# Fitting a nanobody to a galectin surface

The surface this binder covers is a stretch of β-strands and bordering loops on a galectin from the fish Sinocyclocheilus rhinocerous. Exposed aromatic rings lie beside charged and polar side chains, offering both nonpolar packing and hydrogen bonds. The binder is a nanobody (VHH) of 113 residues.

Target sequence: MVCKSFTQSVPFNTPIQGGLQDGMSITVCGRVWPNADALEVNLQYGSDVILHFNPRYEGGSGFVVHNTNQKGVWGEEEREYKTPVPRGQAFALQILVTQESYKVTDTYKHRMPFSWVDHIYVFGKVELNLVAFQYLAVRNIY

Starting binder sequence: QVQLQESGGGLVQPGGSLRLSCAASGTTSGLSHAGWYRQAPGKERELVASISSAGTKDYAESVEGRFTISRDNVKNTLYLQMNSLKPEDTAMYYCRDYITGSWGQGTQVTVSS

This is the structural model for those sequences.
């Protein structure tokens, strides 16, 4: 994956036409600022958060919290003690959609239908360079 | 669609304080992902402060330490507490809901002796 050098405003929110499908991937490229405490990449259904990808950097090398918010209520946190988006570094994050789960560094089982996703939201002390949607299960036909 | 209405602007002396409010109403929950922007005459609209659904807050360098964003989910209202106001803070202030992309109509803040 090649991330082109241009900058999007953060907080960033953009529609996803037609929801997500099995075999799609979402690529987020950017750079986390050295002084970031946290950032968020969310897959949204309106105000509900279908997938909350929440790197947190306080107190160490960073870890990721995954969760879902339905009607204002957060579910059970799932934590990964390695982050694919290190503080102070450029990154290319990939979220793969499968029938059973999202795959980032580990898996997150679907709690809401992935076809309901209508927006992607990016928040935090991050330089955002690219948000792209691809169908990785099929040979590149772009 | 969400409707956003800002209030609390006005004329204030340097060093003074104001509290802006943005009330959200409509068919979708507003302000779960929201922010304050401002636009001075002849300048581009700029981000002042934002708050995420997880409650994480972020501020422009020019206002950090002086302004505080907060949210009341019961009242569906976003706030901006502005302390130690400077003439450079003079602008039209706008509330934005990131989910819908909606803007309010704005409230004028003028910092002048």
């Amino acid at each position: 994956m090649v991330c082109k050098s241009f900058t999007q405003s953060v907080p960033f929110n953009t529609p996803i036409q037609g929801g997500l499908q099995d075999g799609m991937s979402i690529t987020v490229c950017g750079r986390v600022w050295p002084n970031a405490d946290a950032l968020e990449v969310n897959l949204q259904y309106g105000s509900d958060v279908i997938l909350h990808f929440n790197p947190r950097y306080e107190g160490g090398s960073g870890f990721v919290v995954h969760n879902t918010n339905q009607k204002g209520v957060w579910g059970e946190e799932e934590r990964e003690y390695k982050t694919p988006v290190p503080r102070g570094q450029a990154f290319a994050l990939q979220i793969l959609v499968t029938q059973e789960s999202y795959k980032v560094t580990d898996t997150y089982k679907h709690r809401m239908p992935f076809s309901w996703v209508d927006h992607i939201y990016v928040f935090g002390k991050v330089e955002l360079n690219l948000v792209a949607f691809q169908y990785l299960a099929v040979r590149n036909i772009y | 669609q969400v409707q956003l209405q800002e209030s609390g602007g006005g004329l204030v002396q340097p060093g003074g304080s104001l509290r802006l409010s943005c009330a959200a109403s409509g068919t979708t929950s507003g302000l779960s992902h929201a922010g304050w922007y401002r636009q001075a005459p002849g300048k581009e609209r700029e981000l002042v402060a934002s708050i995420s659904s997880a409650g994480t807050k972020d501020y422009a360098e020019s206002v950090e330490g002086r302004f505080t964003i907060s949210r009341d989910n019961v009242k569906n209202t976003l706030y901006l507490q502005m302390n130690s106001l400077k003439p450079e803070d003079t602008a039209m202030y706008y509330c934005r809901d990131y989910i819908t992309g909606s803007w309010g109509q704005g409230t004028q803040v003028t910092v002048s002796s």

Residues are numbered sequentially along each chain, with no antibody numbering scheme. Every structure and effect described here is predicted, and none comes from a measurement.

All three binding loops of the starting nanobody reach the target. In CDR1, H33 hydrogen-bonds to target Q44 and rests on target Y121. In CDR2, S50 lies against target P11, S52 and T56 meet target F123, S52 also hydrogen-bonds to target E40, and D58 forms a salt bridge with target K125. In CDR3, Y98 covers target P11 and Y121 and makes a backbone hydrogen bond with target N13, while I99 sits against target G46.

Each trial applies one or more swaps to the parent sequence, the best design up to that point.

## Trial 1: S52G, S53K and Y98R

Against the target, this form is predicted to perform far worse than the parent sequence, and it finds no reliable placement. Glycine removes the hydroxyl that binder S52 offers target E40, lysine puts a long charged chain near target V49 and W74, and arginine replaces the ring covering target P11. Any of these could be responsible.

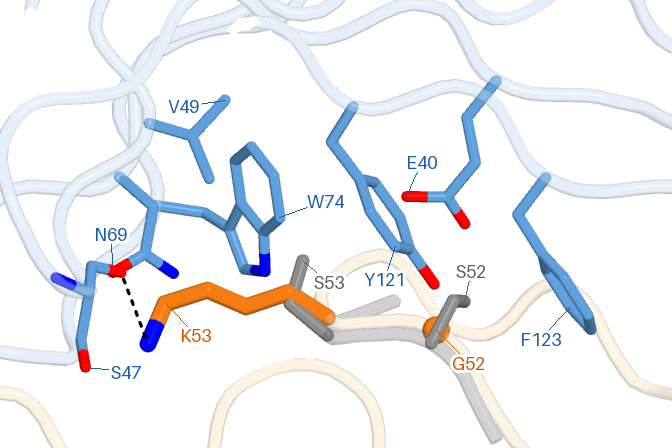
Binder swaps S53K and S52G near target E40, V49, W74 and F123, with old side chains gray, new ones orange and target residues blue. Each close-up shows one of several predicted models, with close polar atoms joined by dashes; the text follows the consensus of the predictions, so the two can differ.

## Trial 2: S29F and A54G

Computationally, the binder carrying these swaps binds much less favorably than the parent sequence. Binder S29 only grazes target S47, and A54 only grazes target E40, H52 and W74, so the old contacts hardly explain why no dependable complex emerges. Added bulk in CDR1 or a looser backbone in CDR2 may contribute.

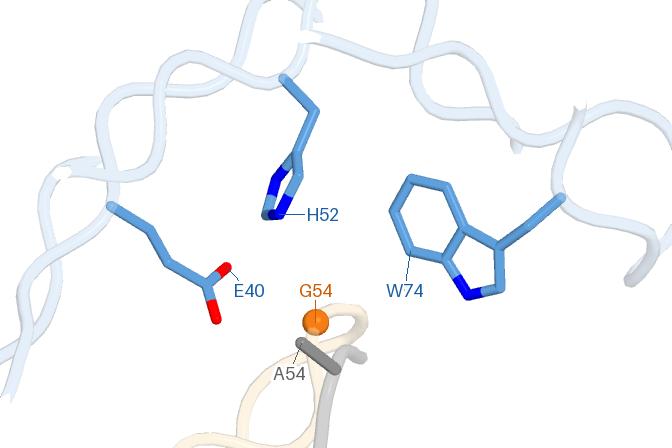
Binder swap A54G beside target E40, H52 and W74.

## Trial 3: S29Q, S52T and Y98N

With these swaps, the binder is expected to hold the target far less strongly than the parent sequence does. Its position becomes uncertain, leaving only the old contacts as evidence. Glutamine lengthens a peripheral side chain, threonine adds a methyl group near target E40 and F123, and asparagine gives up the aromatic surface that meets target P11 and Y121.

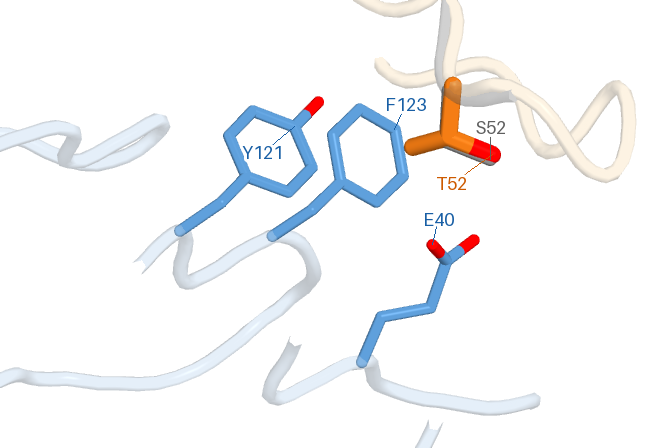
Binder swap S52T near target E40, Y121 and F123, with the variant laid onto the parent's pose.

## Trial 4: S52T

In the model, S52T alone appears to compromise binding severely, leaving no well-defined complex. The parent's serine bonds to target E40 while lying against target F123. Threonine keeps the hydroxyl but branches close to the backbone, which suggests that the difficulty is one of shape.

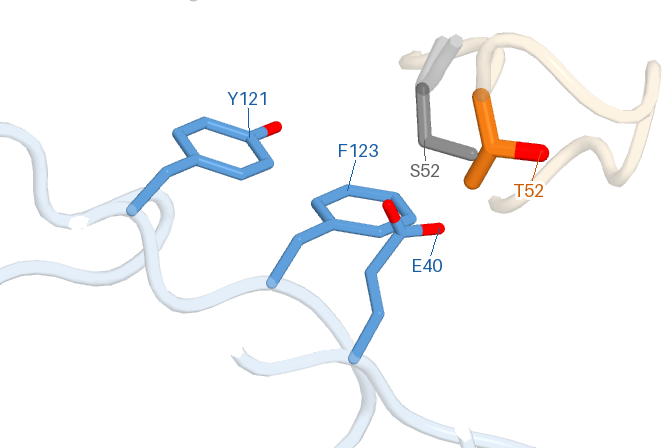
Binder swap S52T among target E40, Y121 and F123.

## Trial 5: S32L and D58Y

The predicted effect of this pair is to weaken binding greatly. Leucine enlarges binder S32, which just brushes target S47, and tyrosine removes the charge that pairs D58 with target K125. Without a trustworthy structure for the variant, neither swap can be singled out.

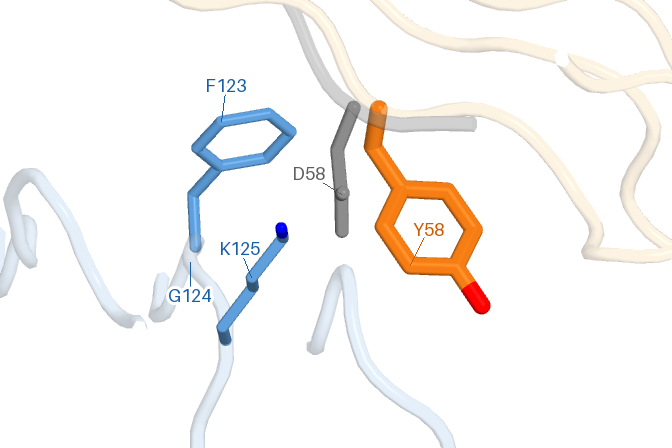
Binder swap D58Y beside target F123, G124 and K125.

## Trial 6: S29N, H33L and D58K

This form performs far worse than the parent sequence in the prediction and settles on no clear orientation. Lysine at binder position 58 would face target K125, plausibly turning attraction into repulsion. Leucine also cannot make the histidine's hydrogen bond to target Q44, and asparagine alters a faint contact with target S47.

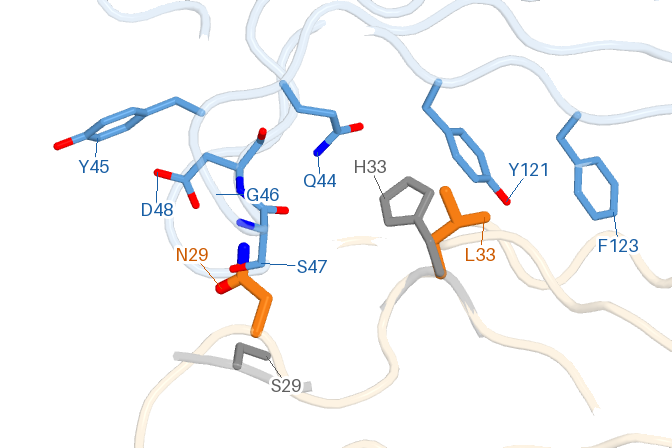
Binder swaps H33L and S29N near target Q44, S47 and Y121, with the variant laid onto the parent's pose.

## Trial 7: S50V, A54Y and K57L

The binder carrying these swaps is computed to bind very unfavorably compared with the parent sequence, and its contacts cannot be assigned with confidence. Valine adds a branch against target P11, and leucine removes a charge that lies just within reach of target F123. Tyrosine may be too large for the space by target E40, H52 and W74.

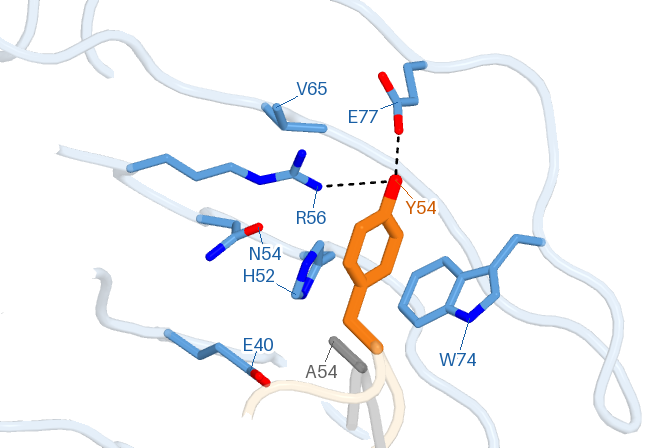
Binder swap A54Y among target E40, H52, N54, R56 and W74.

## Trial 8: S32K and A54G

Edited this way, the binder is predicted to attach much less strongly, with no convincing fit. Both original residues make only glancing contact, binder S32 with target S47 and A54 around target H52. Every variant so far that replaces A54 fares badly, but always alongside other swaps. The starting design remains the parent sequence.

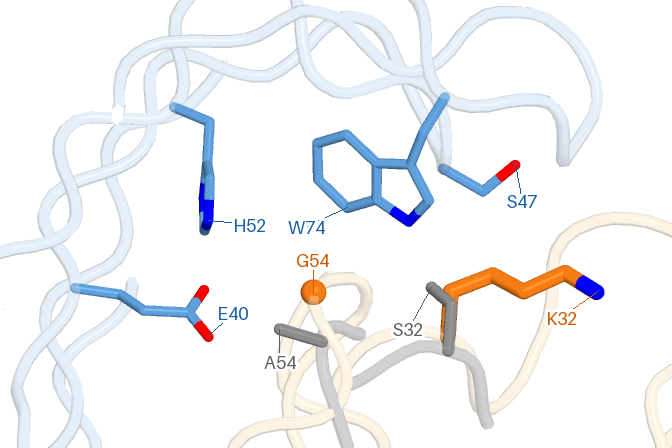
Binder swaps A54G and S32K near target E40, S47, H52 and W74.

## Trial 9: T56L

In the model, T56L appears to boost binding. Threonine rests only on target F123, whereas leucine keeps that contact and extends to target A38, L39 and E40. Binder S50 now meets F123 as well. The longer nonpolar chain probably covers surface that threonine cannot reach, and T56L enters the parent sequence.

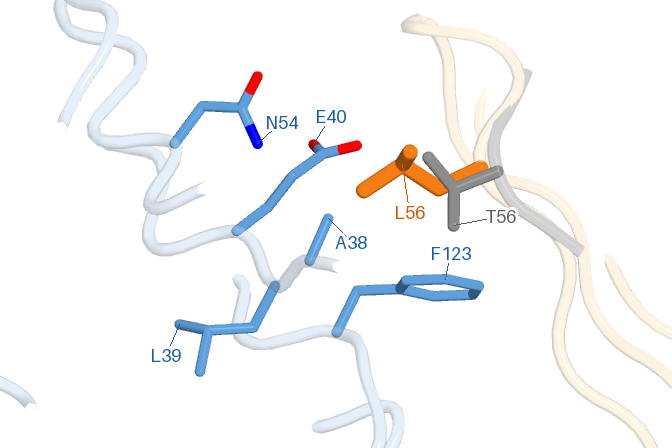
Binder swap T56L beside target A38, L39, E40 and F123.

## Trial 10: S52A and I99A

What these swaps do to predicted binding is weaken it. Binder A52 still touches target E40 and F123 but has no hydroxyl for the hydrogen bond, and A99 keeps target G46 while losing the parent's contact with target S47. Elsewhere, binder H33 loses its bond to target Q44 and L56 leaves target E40, although binder S32 picks up S47. Trimming both side chains seems to cost more than it returns, and the pair is dropped.

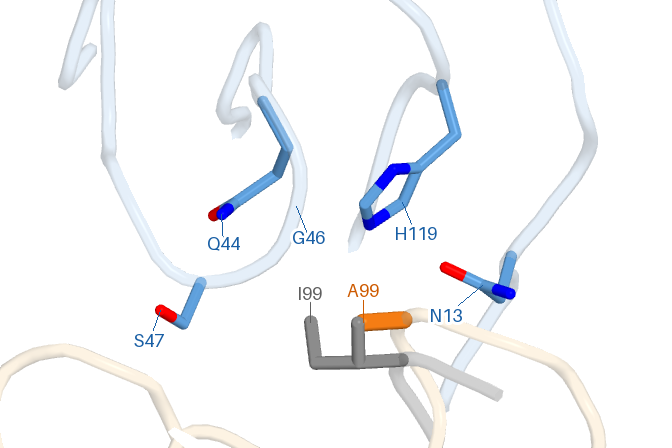
Binder swap I99A near target Q44, G46 and S47.

## Trial 11: S52H, L56W and Y98M

Against the target, this form is modelled to perform far worse than the parent sequence, with no credible arrangement of the two proteins. Histidine and tryptophan both bring larger rings toward target E40 and F123, where they may crowd each other. Methionine meanwhile removes the ring lying on target P11 and Y121.

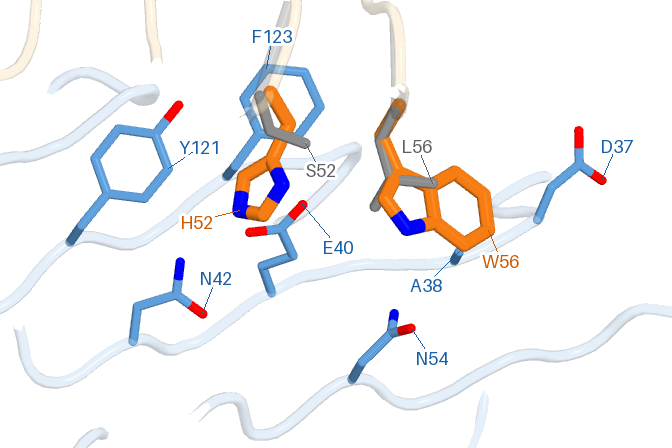
Binder swaps L56W and S52H near target A38, E40, N54 and F123, with the variant laid onto the parent's pose.

## Trial 12: L56Y and D58L

Computationally, the binder carrying this pair binds more favorably than the parent sequence. Binder Y56 retains target A38, E40 and F123, lets go of L39, and gains packing on target N54 and hydrogen bonds to target N54 and R56. Tyrosine seems suited to this boundary, with a ring for packing and a hydroxyl for the polar residues beyond.

Binder L58 gives up the salt bridge and lies against target P11, F123, G124 and K125, while binder S50 slips off F123. The charge pair is therefore dispensable in this setting, though the gain cannot be divided between the swaps. Both are carried forward.

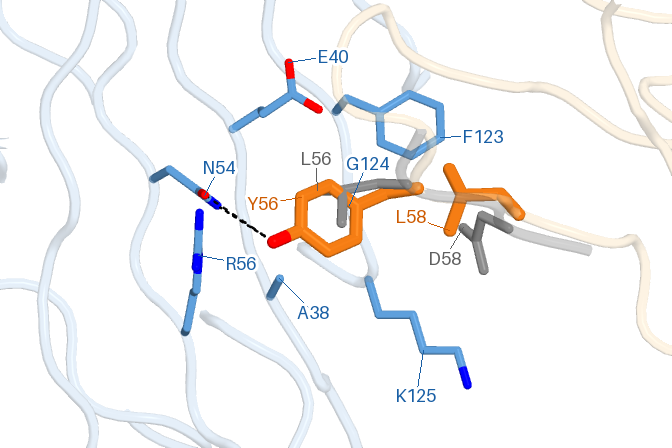
Binder swaps L56Y and D58L with target E40, N54, R56, F123 and K125.

## Trial 13: H33L, I51V and G101N

With these swaps, the binder is expected to hold the target more strongly. Binder L33 forgoes the hydrogen bond to target Q44 and spreads across target P11, Y121 and F123, a good chemical match for leucine. Binder V51 only skims F123, and position 101 has no lasting contact before or after.

Nearby, binder S53 gains backbone and side-chain hydrogen bonds to target Y121, and S50 regains target F123. Binder L58 leaves target P11, and I99 leaves target S47. The loops appear to resettle around the aromatic patch, and all three swaps join the parent sequence.

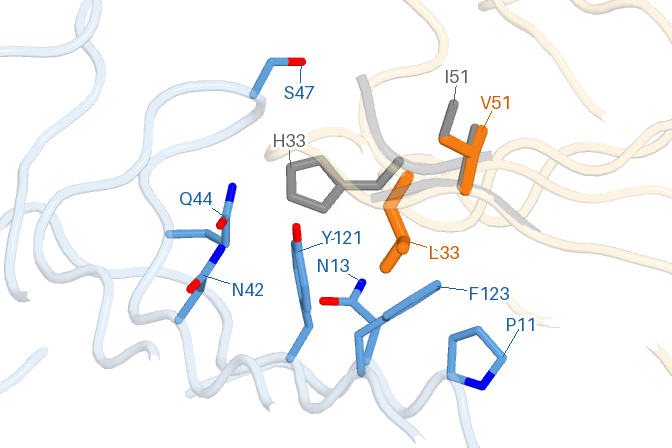
Binder swaps H33L and I51V near target P11, Q44, Y121 and F123.

## Trial 14: T28I and G30K

In the prediction, this pair appears to be neutral. Binder position 28 brushes target S47 as either threonine or isoleucine, and K30 just reaches the same residue where glycine has no steady contact. Both probably lie too far out on the rim to matter much, and the parent sequence is kept.

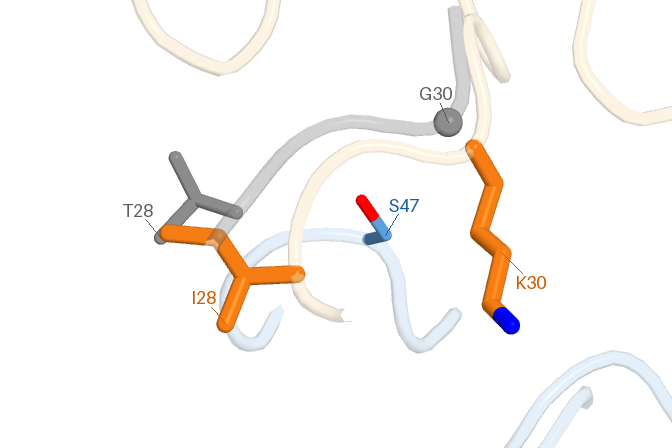
Binder swaps T28I and G30K near target S47.

## Trial 15: S52T

The modelled effect of S52T on the present parent sequence is to weaken binding, though less drastically than in trial 4. Threonine keeps the bond to target E40 and presses on target E40, Y121 and F123, and binder Y98 gains contact with Y121. However, binder L33 loses target P11 and F123, and binder S50 loses P11. The extra methyl group may make room for itself at its neighbors' expense, and the serine stays.

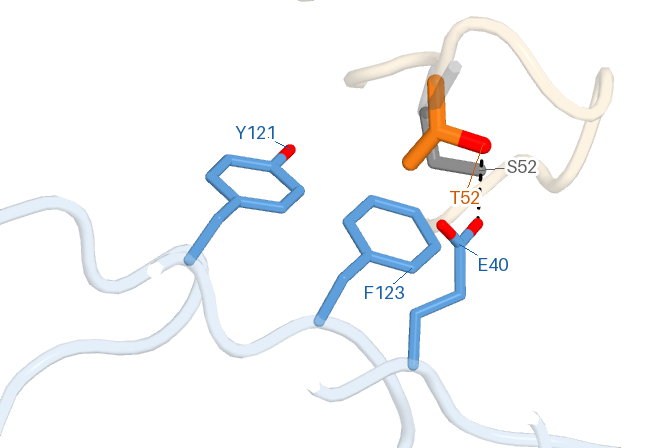
Binder swap S52T beside target E40, Y121 and F123.

## The resulting design

The best design carries H33L, I51V, T56Y, D58L and G101N. It is predicted to bind far better than the starting nanobody, and its interface is modelled with confidence.

Final binder sequence: QVQLQESGGGLVQPGGSLRLSCAASGTTSGLSLAGWYRQAPGKERELVASVSSAGYKLYAESVEGRFTISRDNVKNTLYLQMNSLKPEDTAMYYCRDYITNSWGQGTQVTVSS

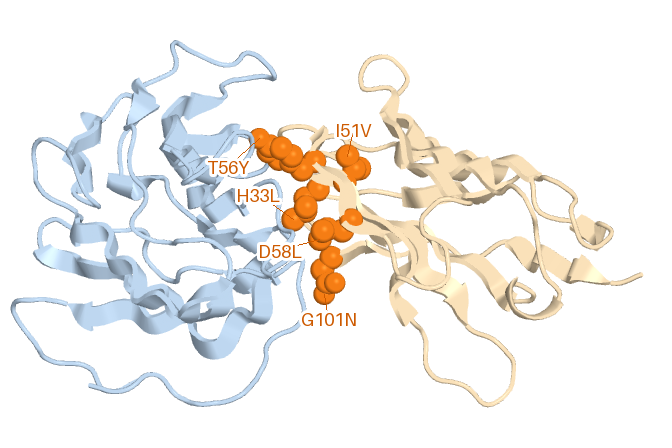
The whole final complex, with the target pale blue, the binder pale orange and side chains that differ from the start as orange spheres.

## What this target wants from a binder

The predictions favor nonpolar cover over target P11, Y121 and F123, with hydrogen bonds around it. Leucine at binder position 33 spans that patch, and leucine at 58 continues from target F123 to K125, although neither is tested alone. At binder position 56, leucine improves on threonine by itself, and tyrosine, introduced with L58, adds bonds to target N54 and R56.

Small polar residues are favored in the middle of CDR2. The clearest case is binder S52, which bonds to target E40 and outperforms threonine in both backgrounds tested. Beside it, S50 fits against target P11 and F123, and S53 bonds to target Y121. In CDR3, the best design keeps aromatic Y98 on target P11, with its backbone bond to target N13, and aliphatic I99 on target G46 and Y121.

The predictions argue most directly against branching at binder position 52. On the weaker evidence of combined swaps, they also discourage removing that hydroxyl, replacing binder A54 or Y98, shortening I99, and placing a positive charge opposite target K125.